User: This minibinder covers a mostly helical surface, plus adjoining loops, on an ABC transporter Uup C-terminal domain-containing protein from Chloroflexota.

Target: MKRRTRPDPEPPVPEPLPDLPSNPAERAQAYQQTVLQYEALDQQIDALLQSSGGRTEDLSDEAFVRYRELADLRDLTYNRMKALERGLFDEV

Starting binder: NKRRIYLELFEKINNLFIDFLRRIEDDDDDDDDDDDDDDDVKRKFEKNVDEFLKLDDDDDDKFKEFLAKRMKKLVKAVDRLIRRRRR

Here is the predicted structure of the unmutated complex.
Amino acid sequence: MKRRTRPDPEPPVPEPLPDLPSNPAERAQAYQQTVLQYEALDQQIDALLQSSGGRTEDLSDEAFVRYRELADLRDLTYNRMKALERGLFDEV
Amino acid sequence: NKRRIYLELFEKINNLFIDFLRRIEDDDDDDDDDDDDDDDVKRKFEKNVDEFLKLDDDDDDKFKEFLAKRMKKLVKAVDRLIRRRRR
């Protein structure tokens, strides 16, 4: 018996990062883009802190909101980078 | 400025890895030219990583260390895949 779509939904798994490609070359492309994004976020945070003397406590309220947004994105990007590394490099 | 140079070398190395992965995915046993190409890929990887590591920077640049760790992992992955293809 054949079905029009996948025979059944994938088994329930903890939410993996949904944009992790299964193809190794595509995963390596995503890895490169993720490293570049991490660097861009890190530079944006540095530039934001430089405008206020390098300390988060000296940021205006608006700049502090922006800082938190960038820091959260940087953390998510780092986690995605680590997930891509496991799929590419697998270690003992 | 230095971060741009580090990123360019990382991108070059990662592009070599992507090209290698695509080639071995399509590769059957037509060994017209692949064994020599695998050794050339490994040599290019090692050369580019050595160039990156030779960029002496004593400024405690965490970004260089971050990329160096990733580049070394890429070299090990290439070596593993080449050994798997030969066996």

How should I read the effects of mutating the binder?

Reply: Every structure and binding effect here is a computed prediction, with nothing measured. Each mutant is made from and compared with the working design, the best one so far.

User: What does E11I do? Binder Glu11 rests against target Gln32 and Leu36, and its backbone hydrogen-bonds to Gln32.

Reply: The modelled interaction gets much weaker, and no reliable pose emerges. Isoleucine could still make a backbone bond, so its branched shape or lack of charge may be responsible.

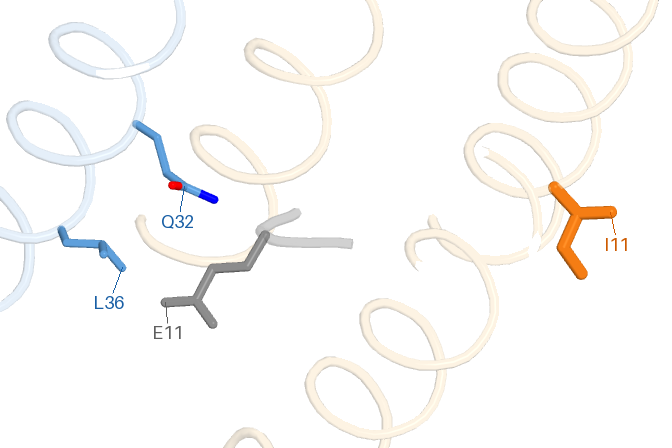
E11I is overlaid on the earlier pose, with the old side chain gray, the new one orange, and target Gln32 and Leu36 blue. Dashes in these pictures mark polar contacts in a single prediction; the text counts only contacts that most of the models share.

User: And F63L? Binder Phe63, in helix 3, lies against target Glu39.

Reply: This mutant ranks lower, so the starting binder remains the working design. Its placement is too uncertain for contacts to explain why.

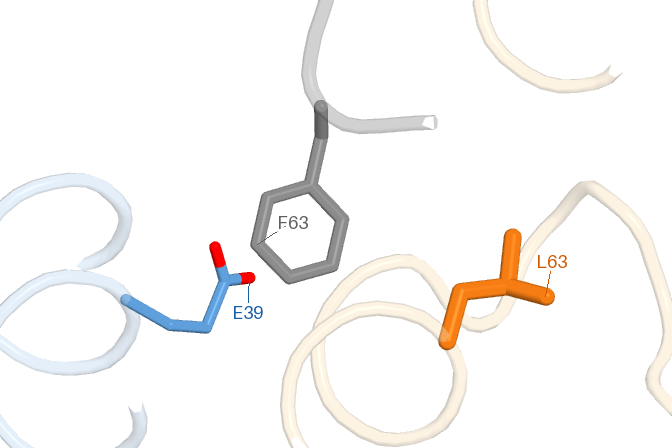
F63L is overlaid on the earlier pose beside target Glu39.

User: What about I5R, D31S, L74M and A77Q? Binder Ile5 and Asp31 have no steady target contact, while Leu74 and Ala77 touch target Phe89.

Reply: Computed binding goes up, and this becomes the working design. Met74 and Gln77 keep target Phe89, with Met74 also reaching target Tyr31 and Gln77 hydrogen-bonding to the backbone and side chain of target Asp90. Binder Arg80 also bonds to that backbone, while Glu11 and Asn15 lose their bonds to target Gln32. Arg5 and Ser31 stay unengaged, so the helix 3 mutations are the likelier contributors, though neither is tested alone.

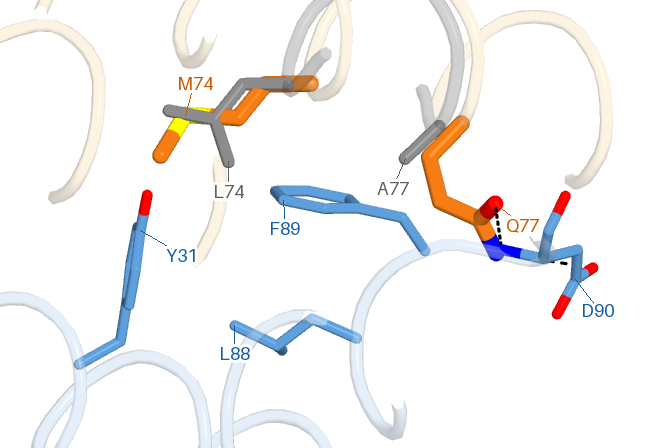
A77Q and L74M appear with target Tyr31, Leu88, Phe89 and Asp90.

User: How do L7H, N14L, E25Y and K73V fare? Binder Leu7 touches target Leu36 and Glu39, Asn14 touches target Gln32 and bonds to the Ala28 backbone, and Glu25 bonds to target Asn23. Binder Lys73 meets target Glu85 and Phe89.

Reply: The mutant ranks far lower and is dropped. It has no dependable pose, and the loss cannot be assigned to any one mutation.

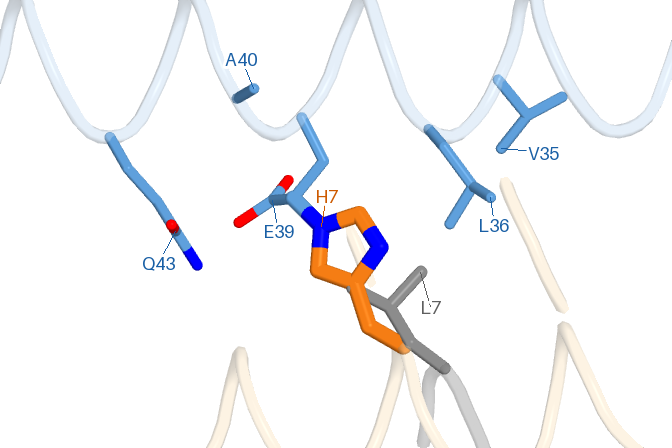
L7H is shown with target Val35, Leu36, Glu39, Ala40 and Gln43.

User: What about K73I alone? Binder Lys73 forms a salt bridge with target Glu85 and touches Phe89, but sits near the target's similarly charged Lys82.

Reply: Computed binding goes down. Ile73 keeps target Phe89 while losing both the bridge and the repulsion. Binder Gln77 and Arg80 release the target's Asp90 backbone, with Gln77 bonding to the Leu88 backbone instead. Isoleucine branches close to the main chain and may shift this part of the helix unfavorably.

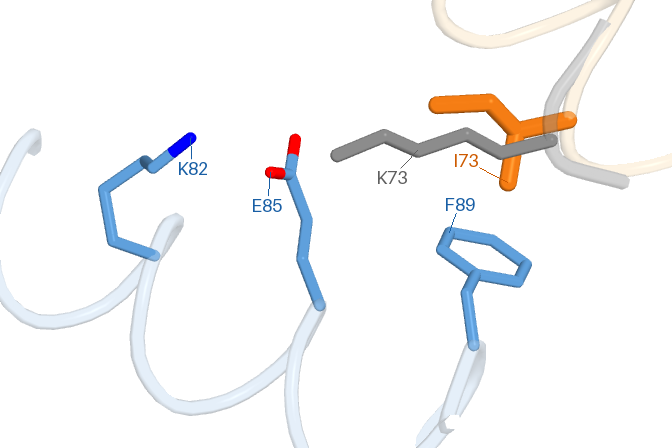
K73I appears beside target Lys82, Glu85 and Phe89.

User: And L7K, N15Q, F17L and M74Y? Binder Leu7 touches target Leu36 and Glu39, and Asn15 grazes target Gln32. Phe17 meets target Ala28 and Phe89, and Met74 spans target Tyr31 and Phe89.

Reply: The modelled interaction gets weaker, leaving the working design in place. Lys7 gains a salt bridge to target Glu39 and Tyr74 keeps methionine's partners, but Leu17 misses target Phe89 and Gln15 has no steady partner. The bonds to the target's Asp90 backbone also disappear, so a looser hold on that loop may outweigh the new bridge.

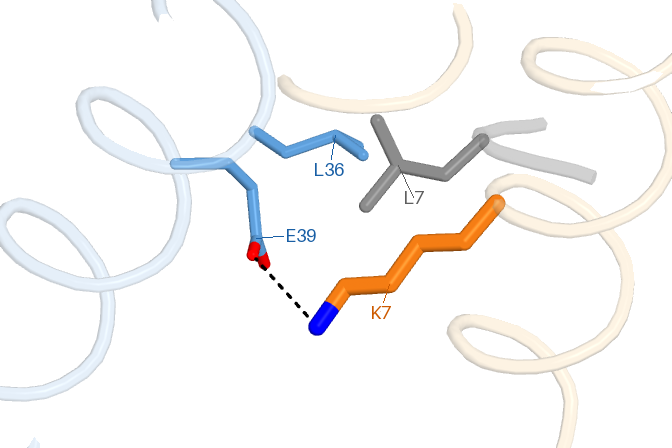
L7K is drawn with target Leu36 and Glu39.

User: What happens with D36E and Q77Y? Binder Asp36 has no steady partner, while Gln77 touches target Phe89 and bonds to Asp90.

Reply: The pair ranks lower and is not kept. Glu36 stays unengaged. Tyr77 still touches target Phe89, but the hydrogen bonds from binder positions 77 and 80 to target Asp90 are gone, which may contribute.

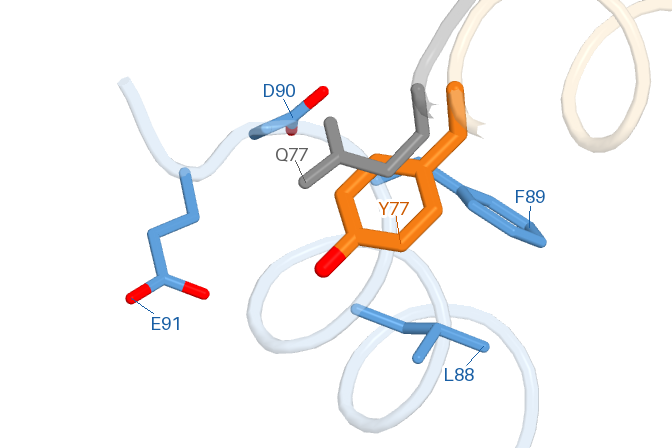
Q77Y appears with target Leu88, Phe89, Asp90 and Glu91.

User: What does D59R do? Binder Asp59 sits in a loop without steady target contact.

Reply: Computed binding is about the same, and Asp59 stays. Arginine finds no lasting partner either, probably explaining why the charge reversal matters little.

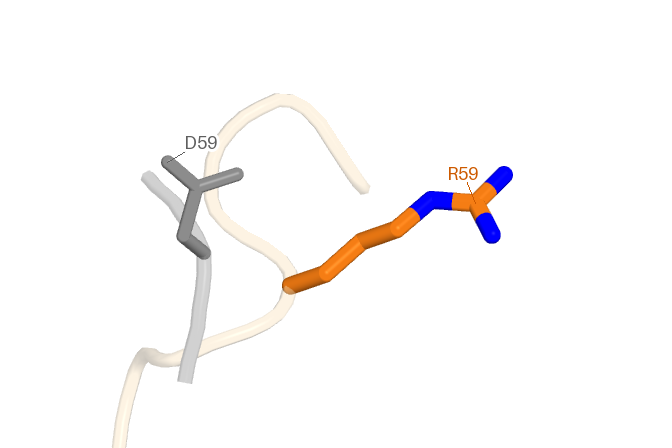
D59R is shown with no target residue close enough to draw.

User: What about L21F and R70H? Binder Leu21 lies on target Pro24 and Ala25. Binder Arg70 touches target Tyr31 and forms a salt bridge with Glu85, near Lys82.

Reply: Computed binding goes down sharply, so neither is kept. No trustworthy pose results. Phenylalanine may crowd its site, or the shorter, mostly neutral histidine may fail to replace arginine's bridge.

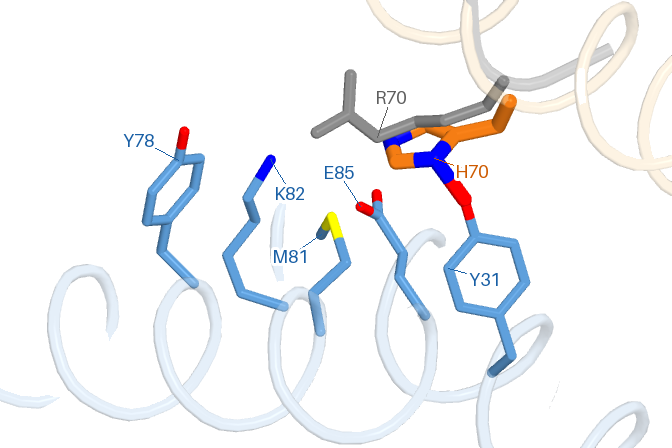
R70H appears among target Tyr31, Tyr78, Met81, Lys82 and Glu85.

User: And N14S? Binder Asn14 bonds to the backbone of target Ala28 and leans on Gln32.

Reply: The modelled interaction gets stronger, and Ser14 enters the working design. It touches and hydrogen-bonds to target Gln32, and the bonds to Gln32 from binder Asn15 and the Glu11 backbone return. Some nearby packing is lost, but the smaller side chain seems to let helix 1 settle around that glutamine.

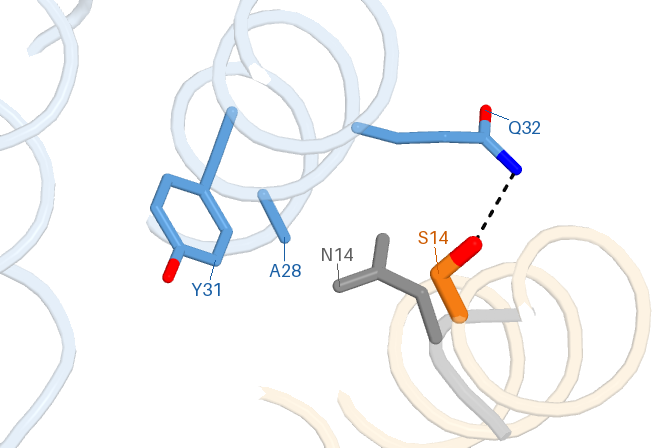
N14S is shown with target Ala28, Tyr31 and Gln32.

User: How about E25I, F63L, R70E and R80H? Binder Glu25 bonds to target Asn23, and Phe63 touches target Glu39. Binder Arg70 and Arg80 now pair with target Glu85 and Glu91, respectively.

Reply: This mutant ranks far lower and is discarded. It cannot be placed reliably, but putting Glu70 near target Glu85 plausibly turns attraction into repulsion. The other mutations may share the blame.

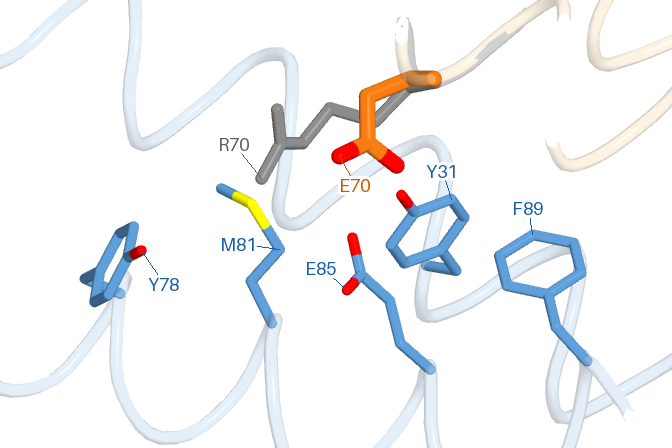
R70E is overlaid on the earlier pose with target Tyr31, Tyr78, Met81, Glu85 and Phe89.

User: What of F17L, I18M, L67V and Q77W? Binder Phe17 touches target Ala28 and Phe89, and Ile18 covers target Ala28, Gln29 and Gln32. Leu67 grazes target Val35, while Gln77 meets target Phe89 and the Asp90 backbone.

Reply: The modelled interaction gets weaker, so none carries forward. Leu17 again misses target Phe89, Met18 loses target Gln32, and Val67 has no steady contact. Trp77 lies against target Leu88 and Phe89 without the backbone bond. Several small losses may add up.

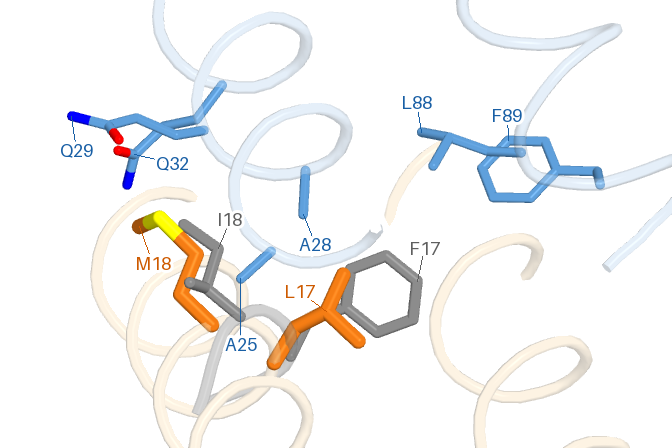
I18M and F17L appear with target Ala25, Ala28, Gln29, Gln32, Leu88 and Phe89.

User: And L7Y, F10Y, L21I and R80N? Binder Leu7 now touches target Glu39, and Phe10 covers target Gln32, Val35 and Leu36. Leu21 meets target Pro24 and Ala25, and Arg80 pairs with target Glu91.

Reply: The ranking hardly moves, and the working design stands. Tyr7 adds target Leu36, Tyr10 and Ile21 keep the same partners, and Asn80 bonds to target Asp90. Such gains may offset the salt bridges lost at binder positions 73 and 80.

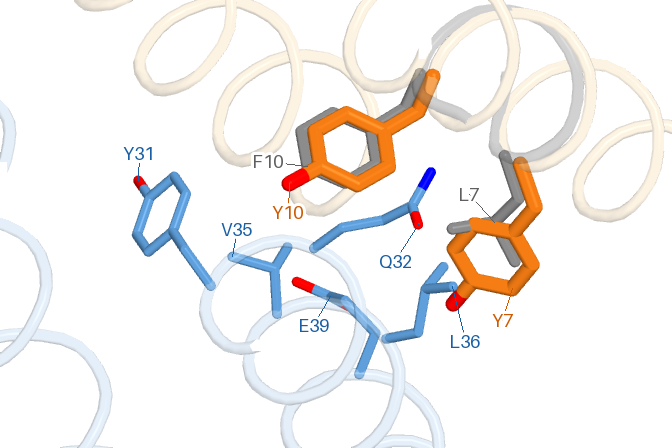
F10Y and L7Y are drawn with target Tyr31, Gln32, Val35, Leu36 and Glu39.

User: What about E25N, F63T, Q77M and R84K? Binder Glu25 bonds to target Asn23, Phe63 touches target Glu39, Gln77 meets target Phe89 and Asp90, and Arg84 forms a salt bridge with that aspartate.

Reply: Computed binding stays roughly level, and the mutant is not adopted. Asn25 and Thr63 only graze their partners, Lys84 disengages, and Met77 rests on target Leu88 and Phe89. New salt bridges from binder Lys62 to target Asp42 and Asp46 may compensate.

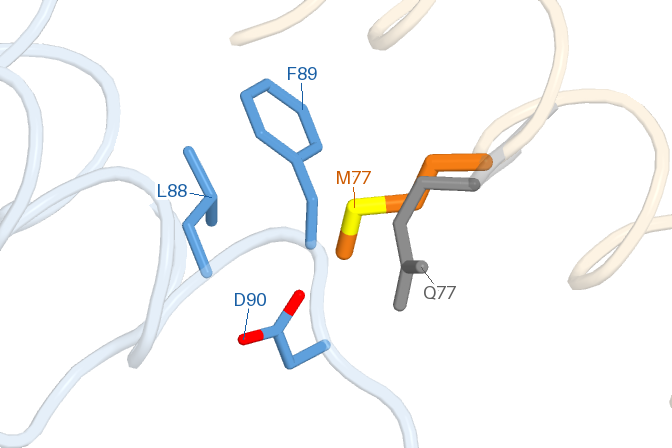
Q77M appears beside target Leu88, Phe89 and Asp90.

User: What do F63L and K73L do together? Binder Phe63 touches target Glu39, and Lys73 still meets target Glu85 and Phe89, near Lys82.

Reply: The mutant ranks higher and becomes the working design. Leu63 keeps target Glu39, and Leu73 keeps target Phe89, shedding both bridge and repulsion. K73I also removed the charge, so leucine's shape and greater suitability for helices may matter. However, F63L alone ranked lower in the starting binder, and the backgrounds differ, so neither mutation earns sole credit.

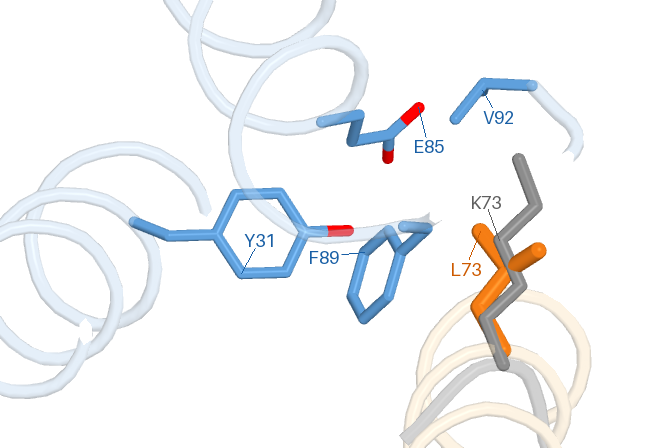
K73L is shown with target Tyr31, Glu85, Phe89 and Val92.

User: How does D59R fare in this background? Binder Asp59 still has no steady partner.

Reply: The modelled interaction is essentially unchanged, so Asp59 remains. Arginine again makes no lasting target contact.

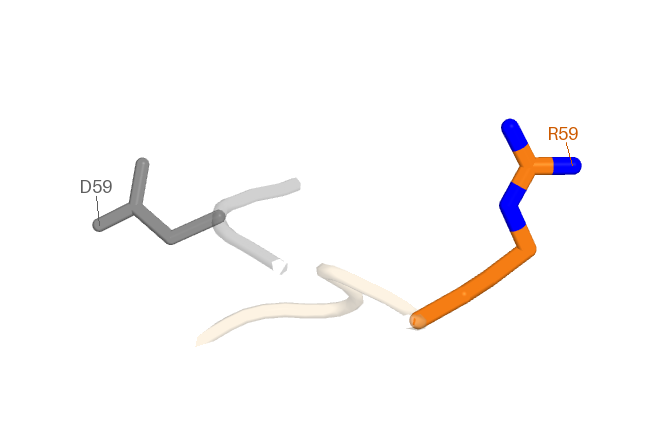
D59R is shown with the old binder overlaid on the new pose and no target residue near enough to draw.

User: And D33A? Binder Asp33 is another loop residue without steady target contact.

Reply: It ranks about the same and is not kept. Ala33 is likewise unengaged, and a new hydrogen bond from binder Arg3 to target Gln43 brings no evident benefit.

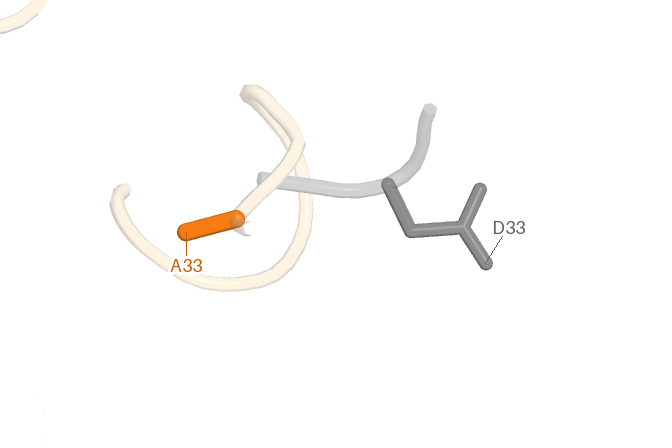
D33A is shown with the old binder overlaid on the new pose and no target residue within drawing range.

User: Which design is best overall?

Reply: The one carrying I5R, N14S, D31S, F63L, K73L, L74M and A77Q ranks far higher than the start and has a confidently predicted interface.

Its sequence: NKRRRYLELFEKISNLFIDFLRRIEDDDDDSDDDDDDDDDVKRKFEKNVDEFLKLDDDDDDKLKEFLAKRMKLMVKQVDRLIRRRRR

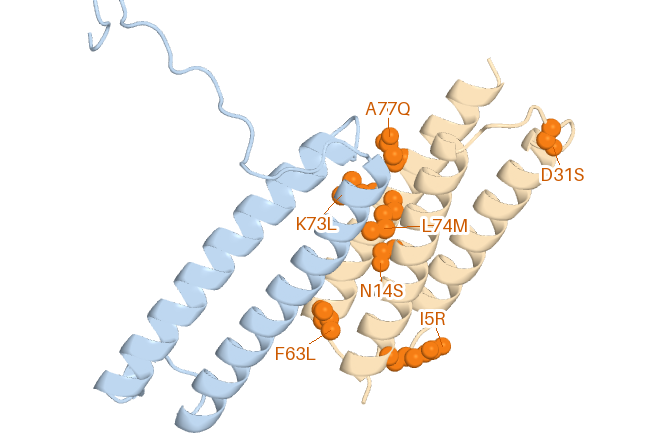
The whole final complex shows the target in pale blue, the binder in pale orange, and side chains that differ from the start as orange spheres.

User: What does this target want from a binder?

Reply: On binder helix 1, the predictions favor a small polar serine at 14, joining Asn15 and the Glu11 backbone around target Gln32. They pair this with an aromatic ring at 10 over target Val35 and Leu36, and aliphatic side chains at 18 and 21 against target Ala28 and Pro24.

Target Phe89 gathers binder Phe17, Leu73 and Met74 into a hydrophobic cluster. Beside it, the predictions favor a positive Arg70 for target Glu85, and a hydrogen-bonding Gln77 and positive Arg84 for target Asp90. Mutations at binder loop positions 33 and 59 make little difference.

The predictions most directly disfavor isoleucine at binder positions 11 and 73. Replacing Arg70, shrinking Phe17 to leucine and putting a large aromatic at 77 also look worth avoiding, though that evidence comes only from combined mutations.